Student: The target is a nucleotide-binding universal stress protein of the UspA family, from Pseudonocardiaceae.

Target sequence: MSEKPRIVVGIDKSPAARAALSWAVREARRTTTSVLAVSVCRLGFEAAHKEDLRAALDSLGSAADGVEVELRTPHGVPGPVLVELSEHAPCLVVGGTGHHKRDVVVFSSVTAYCLRHALCPVVVVPFDAEQHAGPLMLP

Starting minibinder: MKYVRFLIKDSDLLDIASRLPYPPIIVEPKEKLPGKREEAYLLVPKEYVEKLEKKDDPELIKEIRKKAKSIEVVEQ

This is the structural model for those sequences.
């Protein structure tokens, strides 16, 4: 069988990307699945985006041990590409960033698109830049 | 882990989801078919709902409950 469900995670250069990837890897371990880490890029930027993916994966250190992670840099519009790649995934993981006085999560246009259009559950993993060491713990 | 699953109109979804302070925010499509959807499930950990109701933002929870077309507790 060549079709295995994989958690899809959308990765950009923001600090939230590492939190999103970390969550995806932890969930993949818990559910005995694998991760497809995706950075959608413009033509000619594939190598730079691949290095960003590798750096994010390397930053997890031993936390990624035992979890298969594929790195992919497809071309296109990020929202539609992520929705398409996650069509059969158990979930699509994206980063949420931004804080203001009420602790409201600010959605990028890509995240908002995924939330409205994905055919699988979407998990938004926020990263609080003011408390960058904080929430590896979920309640 | 237990979640409260709120069925929310798609037009309200992003506004409500952006106002939830606790990670992660999970949205589950009601239909797994391409096309325009009108509703989606917002999943909030049960512990977060209880904390919001009792202390952090009871008005947000009241609004979500008022807008939800169905409310279920589910195990994930």

Tutor: Every structure and effect described here is a computed prediction, not a measurement.

Student: The first candidate is D10Q/L13F/Y48M. Binder D10 forms a salt bridge with target R116, L13 grazes target L115, and Y48 rests against target P139. What happens?

Tutor: It is predicted to bind much more weakly, so the starting design remains the current lead. No reliable binding arrangement emerges, which leaves no new contacts to show which replacement is responsible.

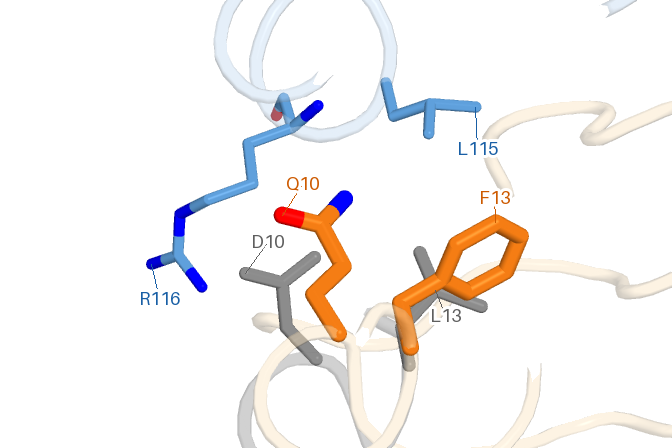
D10Q and L13F are laid onto the starting pose near target L115 and R116, with old side chains gray, new ones orange and target residues blue. In every panel, a dashed line is a polar contact in that particular model; the description keeps to bonds found in a majority of the models.

Student: What about M1W/I26L/E47L? M1 has no lasting contact, I26 in the second strand lies against target V123, and E47 brushes target P139.

Tutor: Predicted affinity falls, and the lead stays. W1 meets target P135 and L138 and hydrogen-bonds to the P135 backbone. L26 still touches target V123, but L47 has no steady partner and Y48 loses target P139. Added contacts alone do not guarantee a gain.

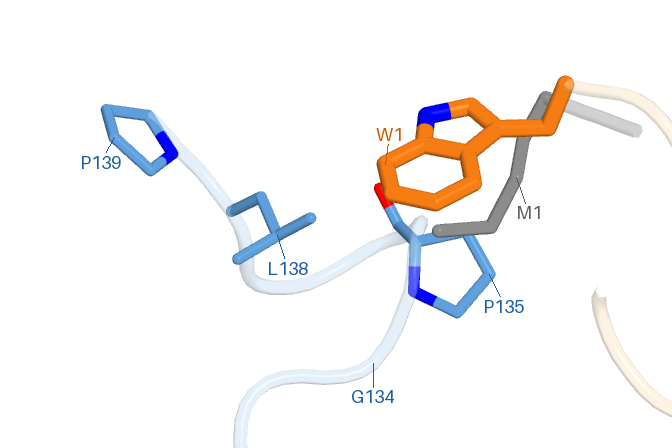
M1W is shown with target G134, P135, L138 and P139.

Student: In the binder's first helix, A17 sits against target F107. What does A17L do alone?

Tutor: It is predicted to bind more tightly and becomes the current lead. L17 reaches both F107 and L115 on the target. The longer side chain probably fills the hydrophobic space between them, outweighing the contacts lost elsewhere with target R116, V123 and P126.

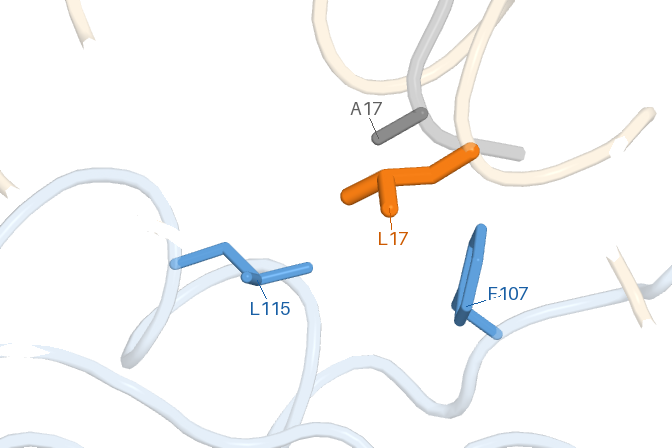
A17L appears beside target F107 and L115.

Student: L17Y/E28L changes that bridging leucine along with E28, which lies against target P121. How does it fare?

Tutor: There is a large predicted loss, and no dependable placement on the target. Tyrosine may be too bulky or polar for the leucine's site, though E28L could also be responsible. Neither is kept.

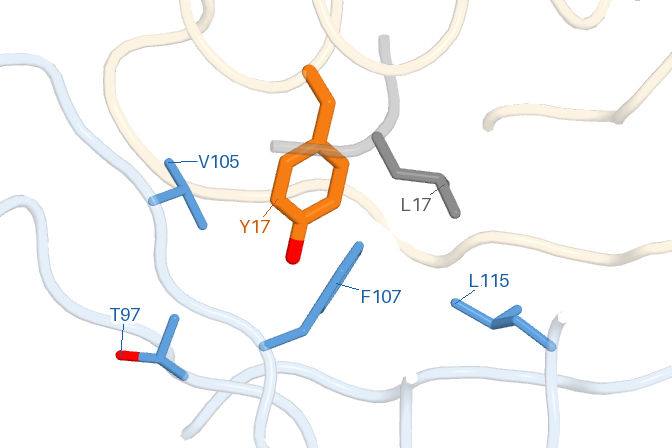
L17Y is shown among target T97, V105, F107 and L115.

Student: And I26Y/P34Y/R37Y? I26 touches target V123, while in a binder loop P34 meets target L119, and R37 lies along target R116 and hydrogen-bonds to the backbone of L115 and R116.

Tutor: This is expected to be a far weaker binder, so the lead holds. Its position is uncertain. Tyrosine may be unable to reproduce arginine's hydrogen bonds, but any of the three rings could be disruptive.

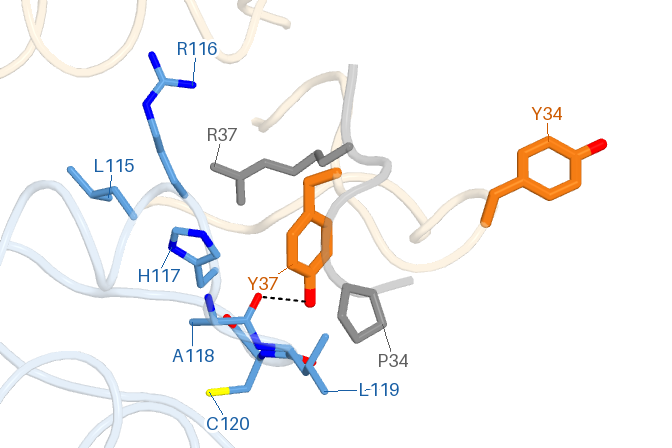
R37Y and P34Y appear beside the target stretch from L115 to C120.

Student: Next is L17I/S18M/I26W. L17 spans target F107 and L115, S18 shares a backbone hydrogen bond with target V105, and I26 contacts target V123.

Tutor: Predicted affinity falls sharply, no convincing complex forms, and the candidate is dropped. Both candidates with an aromatic residue at binder position 26 fare badly, which suggests limited room, although neither isolates that replacement.

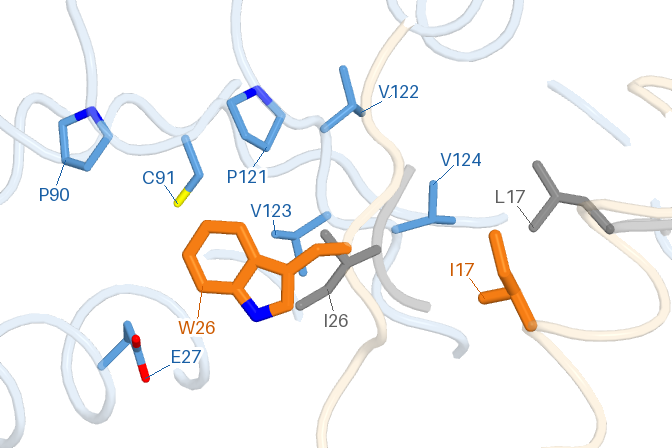
I26W and L17I are shown with target residues including P121, V122, V123 and V124.

Student: What of L17N/E47F? L17 again starts against target F107 and L115, and E47 has no steady partner in this lead.

Tutor: The modelled interface deteriorates greatly, so leucine stays. N17 keeps target F107 but loses L115, and F47 makes no lasting contact. A shorter, polar side chain probably suits this greasy patch poorly, though F47 may contribute.

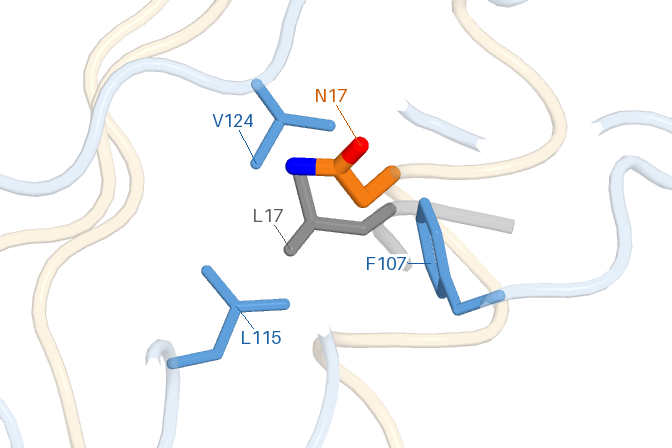
L17N appears with target F107, L115 and V124.

Student: In Y3T/Y22F/E28Q, Y3 has no regular contact, Y22 skims target P126 and A129, and E28 rests on target P121. What follows?

Tutor: A large predicted loss, leaving the lead unchanged. T3 remains unengaged, F22 grazes target H132, and Q28 retains target P121. Binder I26 gains target L138 while P24 loses target W23. These modest changes do not readily explain so big a drop.

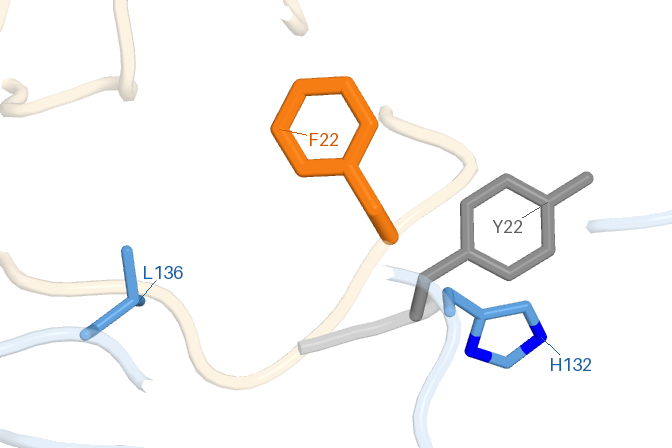
Y22F is shown with target H132 and L136.

Student: How about L14P/P24V/P29Y? L14 touches target L115, P24 nestles against target W23 and V125, and P29 meets target L119 and C120.

Tutor: It is predicted to bind more weakly and is set aside. The binder shifts: P14 only brushes target F107, V24 keeps just target W23, and Y29 touches target L115 and hydrogen-bonds to its backbone. R37 gains a hydrogen bond to target A118, but S18 loses its bond to target V105. Proline may distort the first helix, though its effect is not isolated.

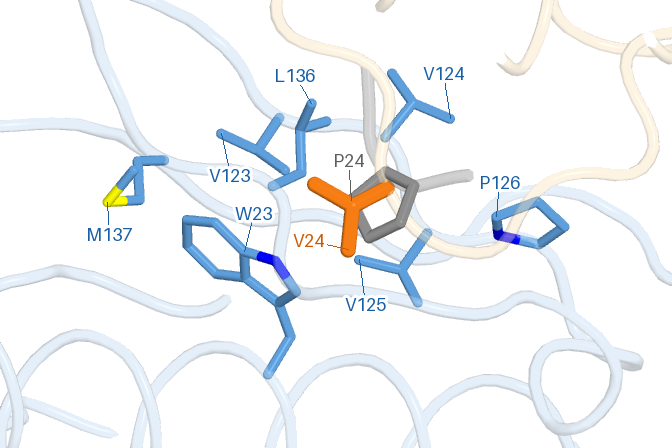
P24V appears with target residues including W23, V123 and V125.

Student: Then comes Y3M/V27Y/R37T. Y3 has no stable contact, V27 touches target L115 and pairs backbones with target V122, and R37 hydrogen-bonds to the target backbone at L115 and R116.

Tutor: Predicted binding is far weaker, with no trustworthy pose, so the lead stands. Tyrosine might crowd the paired strands, and threonine is probably too short to make arginine's bonds.

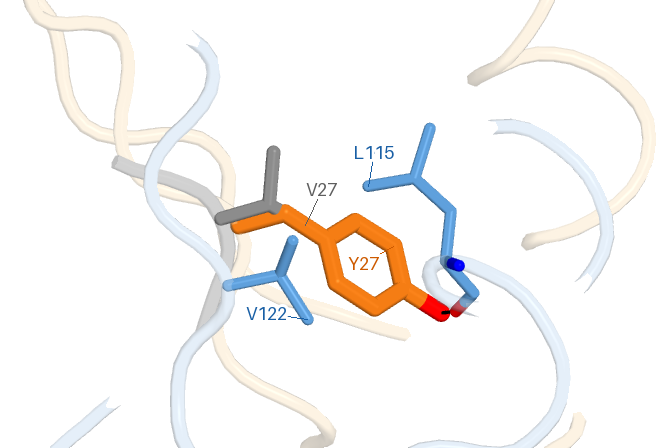
V27Y is shown beside target L115 and V122.

Student: What does L14R/L17K/K32Q do? Both leucines touch target L115, L17 also meets target F107, and K32 grazes target L119.

Tutor: Predicted affinity drops steeply, and nothing is carried forward. The binder cannot be placed reliably. A plausible cause is the cost of burying two positive charges against a hydrophobic surface near target R116.

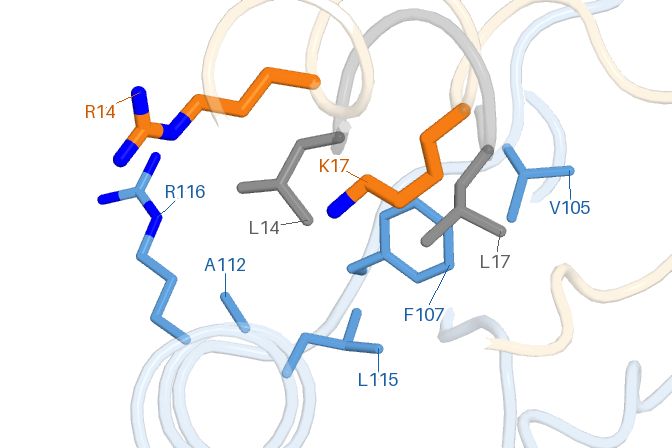
L17K and L14R are laid onto the lead's pose near target F107, A112, L115 and R116.

Student: And Y22L/K51F? Y22 lightly touches target P126 and A129, while K51 in the second helix has no lasting partner.

Tutor: The modelled interface improves, making this the current lead. L22 only skims target P126, but F51 and Y48 both settle against target L136. That added hydrophobic contact may explain the gain, although the two replacements are not separated.

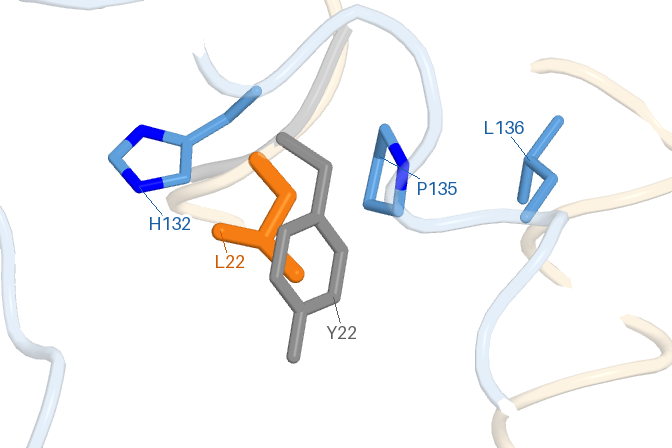
Y22L appears with target H132, P135 and L136.

Student: Next is S18G/P21T/L22K. S18 touches target F107 and bonds to the V105 backbone, P21 brushes target V105 and P126, and L22 brushes target P126.

Tutor: This is expected to be a stronger binder and takes over as lead. G18 keeps the backbone bond but gives up target F107, T21 lies against target V104 and V105, and K22 grazes target P126 and H132. Threonine's fit against the valines may help, but the gain belongs to the set.

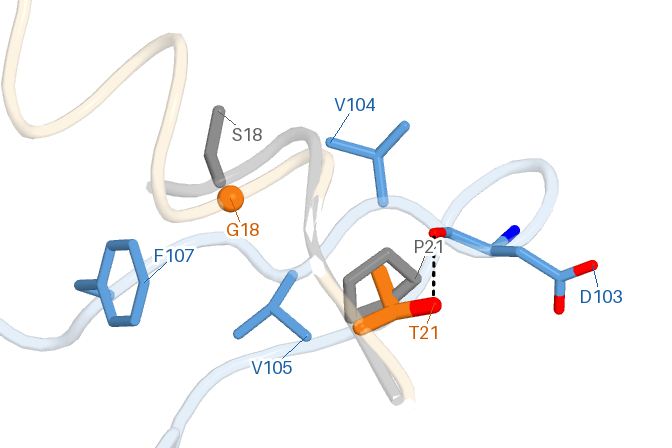
P21T and S18G are shown with target D103, V104, V105 and F107.

Student: What about D10Q/P23E/K55Y? D10 has its salt bridge to target R116, P23 skims target V124 and P126, and K55 has no steady contact.

Tutor: Predicted affinity rises, and all three join the current lead. Q10 only grazes target L115 and R116, E23 adds light touches from target G134 to L136, and Y55 finds no partner. Binder L13 gains target L115 and R37 gains target H117, while L14 loses target L115, P29 loses target L119, and G18 loses its backbone bond. No single cause stands out, but the salt bridge appears dispensable here.

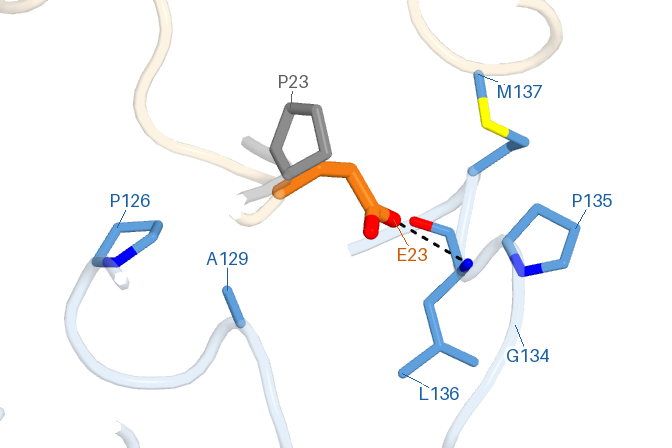
P23E appears with target residues including P126, G134, P135 and L136.

Student: In this lead, P29 rests on target C120 and F51 on target L138. How does P29V/F51W compare?

Tutor: Predicted affinity is about the same, so the lead is retained. V29 lightly touches target A118 through C120, W51 moves to target P135, and binder M1, E23 and P45 gain target L136. The contacts seem to be exchanged without net benefit.

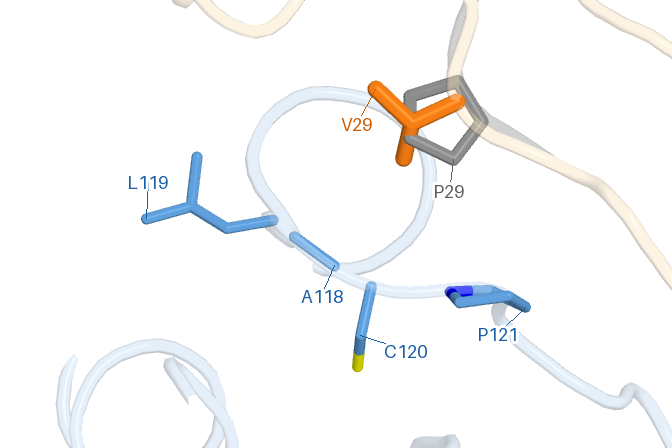
P29V is shown beside target A118, L119, C120 and P121.

Student: And K22R/I25V/G35Y? K22 grazes target P126, I25 pairs backbones with target V124, and G35 brushes target R116.

Tutor: Predicted binding hardly changes, and the lead stays. V25 preserves the pairing, plausibly because valine also suits a strand, while R22 and Y35 remain peripheral. Binder P34 and R37 gain backbone hydrogen bonds to target R116, but L13 loses target L115.

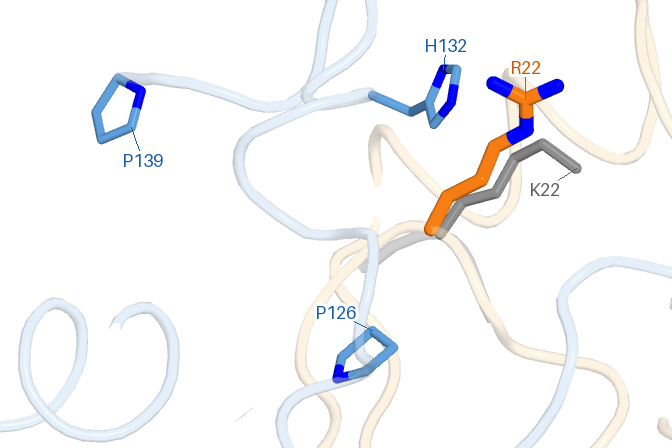
K22R appears with target P126, H132 and P139.

Student: What happens with K22L/V27W? K22 skims target P126, and V27 meets target L115 while bonding to the V122 backbone.

Tutor: The predicted loss is large, so neither is adopted. L22 still skims target P126, and W27 keeps valine's contacts while also pressing on target V122. The contacts alone do not explain it. Since an earlier lead carries L22, tryptophan's bulk is the likelier cause.

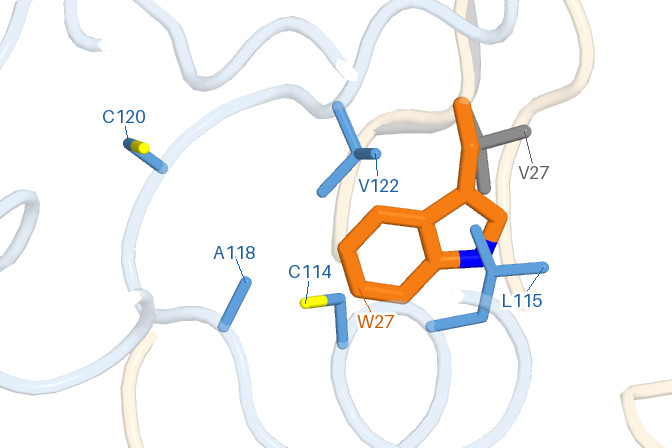
V27W is shown among target C114, L115, A118, C120 and V122.

Student: K22V/V27L/K32Q starts from those same contacts at positions 22 and 27, plus K32's light touch on target L119. What is the result?

Tutor: It is expected to be a much weaker binder, and the lead remains. L27 keeps target L115 and the backbone bond, V22 grazes target P126 and A129, and Q32 has no steady contact. However, binder L13 and L17 both lose target L115, and R37 no longer lies against target R116. Even leucine may displace its neighbours, though the other replacements could contribute.

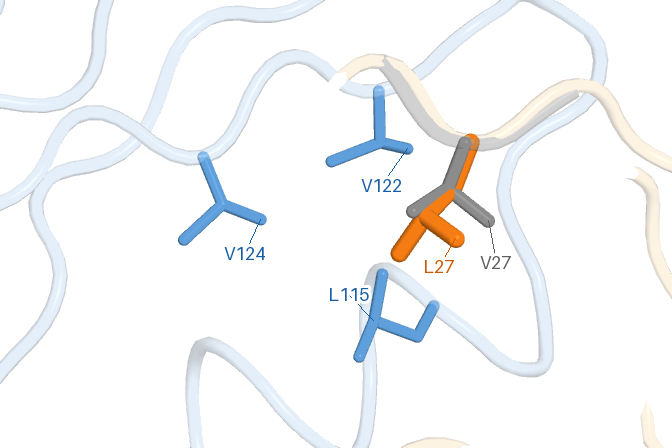
V27L appears beside target L115, V122 and V124.

Student: Which design is best overall?

Tutor: The one carrying D10Q/A17L/S18G/P21T/Y22K/P23E/K51F/K55Y. It is predicted to bind far more tightly than the start, with a confidently modelled interface.

Final sequence: MKYVRFLIKQSDLLDILGRLTKEPIIVEPKEKLPGKREEAYLLVPKEYVEFLEKYDDPELIKEIRKKAKSIEVVEQ

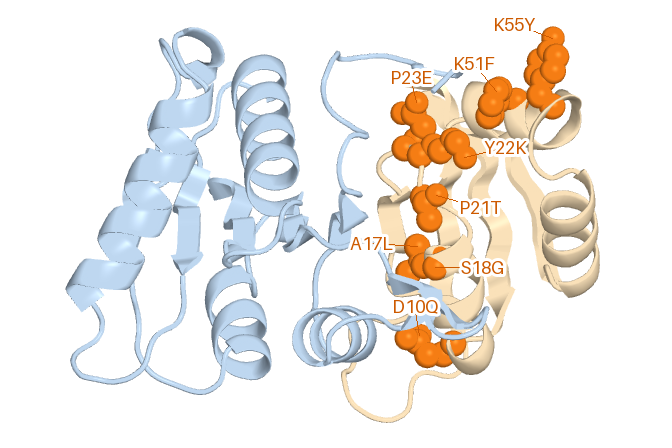
The final complex shows the target in pale blue and the binder in pale orange, with side chains that differ from the start as orange spheres.

Student: So what does this target want from a binder?

Tutor: The predictions favor leucines at binder positions 13, 14 and 17, covering target F107, A112 and L115, with the clearest evidence for L17. They also favor a strand paired with target V124 and V122, carrying isoleucine or valine at 25 and valine at 27.

Around that core, binder P24 meets target W23 and V125, while E28, P29 and P34 cover target P121, C120 and L119. R37 supplies a long hydrogen-bond donor for the target backbone at R116 and A118, and an aromatic residue at 51 reaches the target loop around L138.

The predictions disfavor candidates with polar or charged residues at 17, proline or arginine at 14, aromatics at 26, anything larger than valine at 27, or a replaced R37, although each of those warnings rests on combined replacements.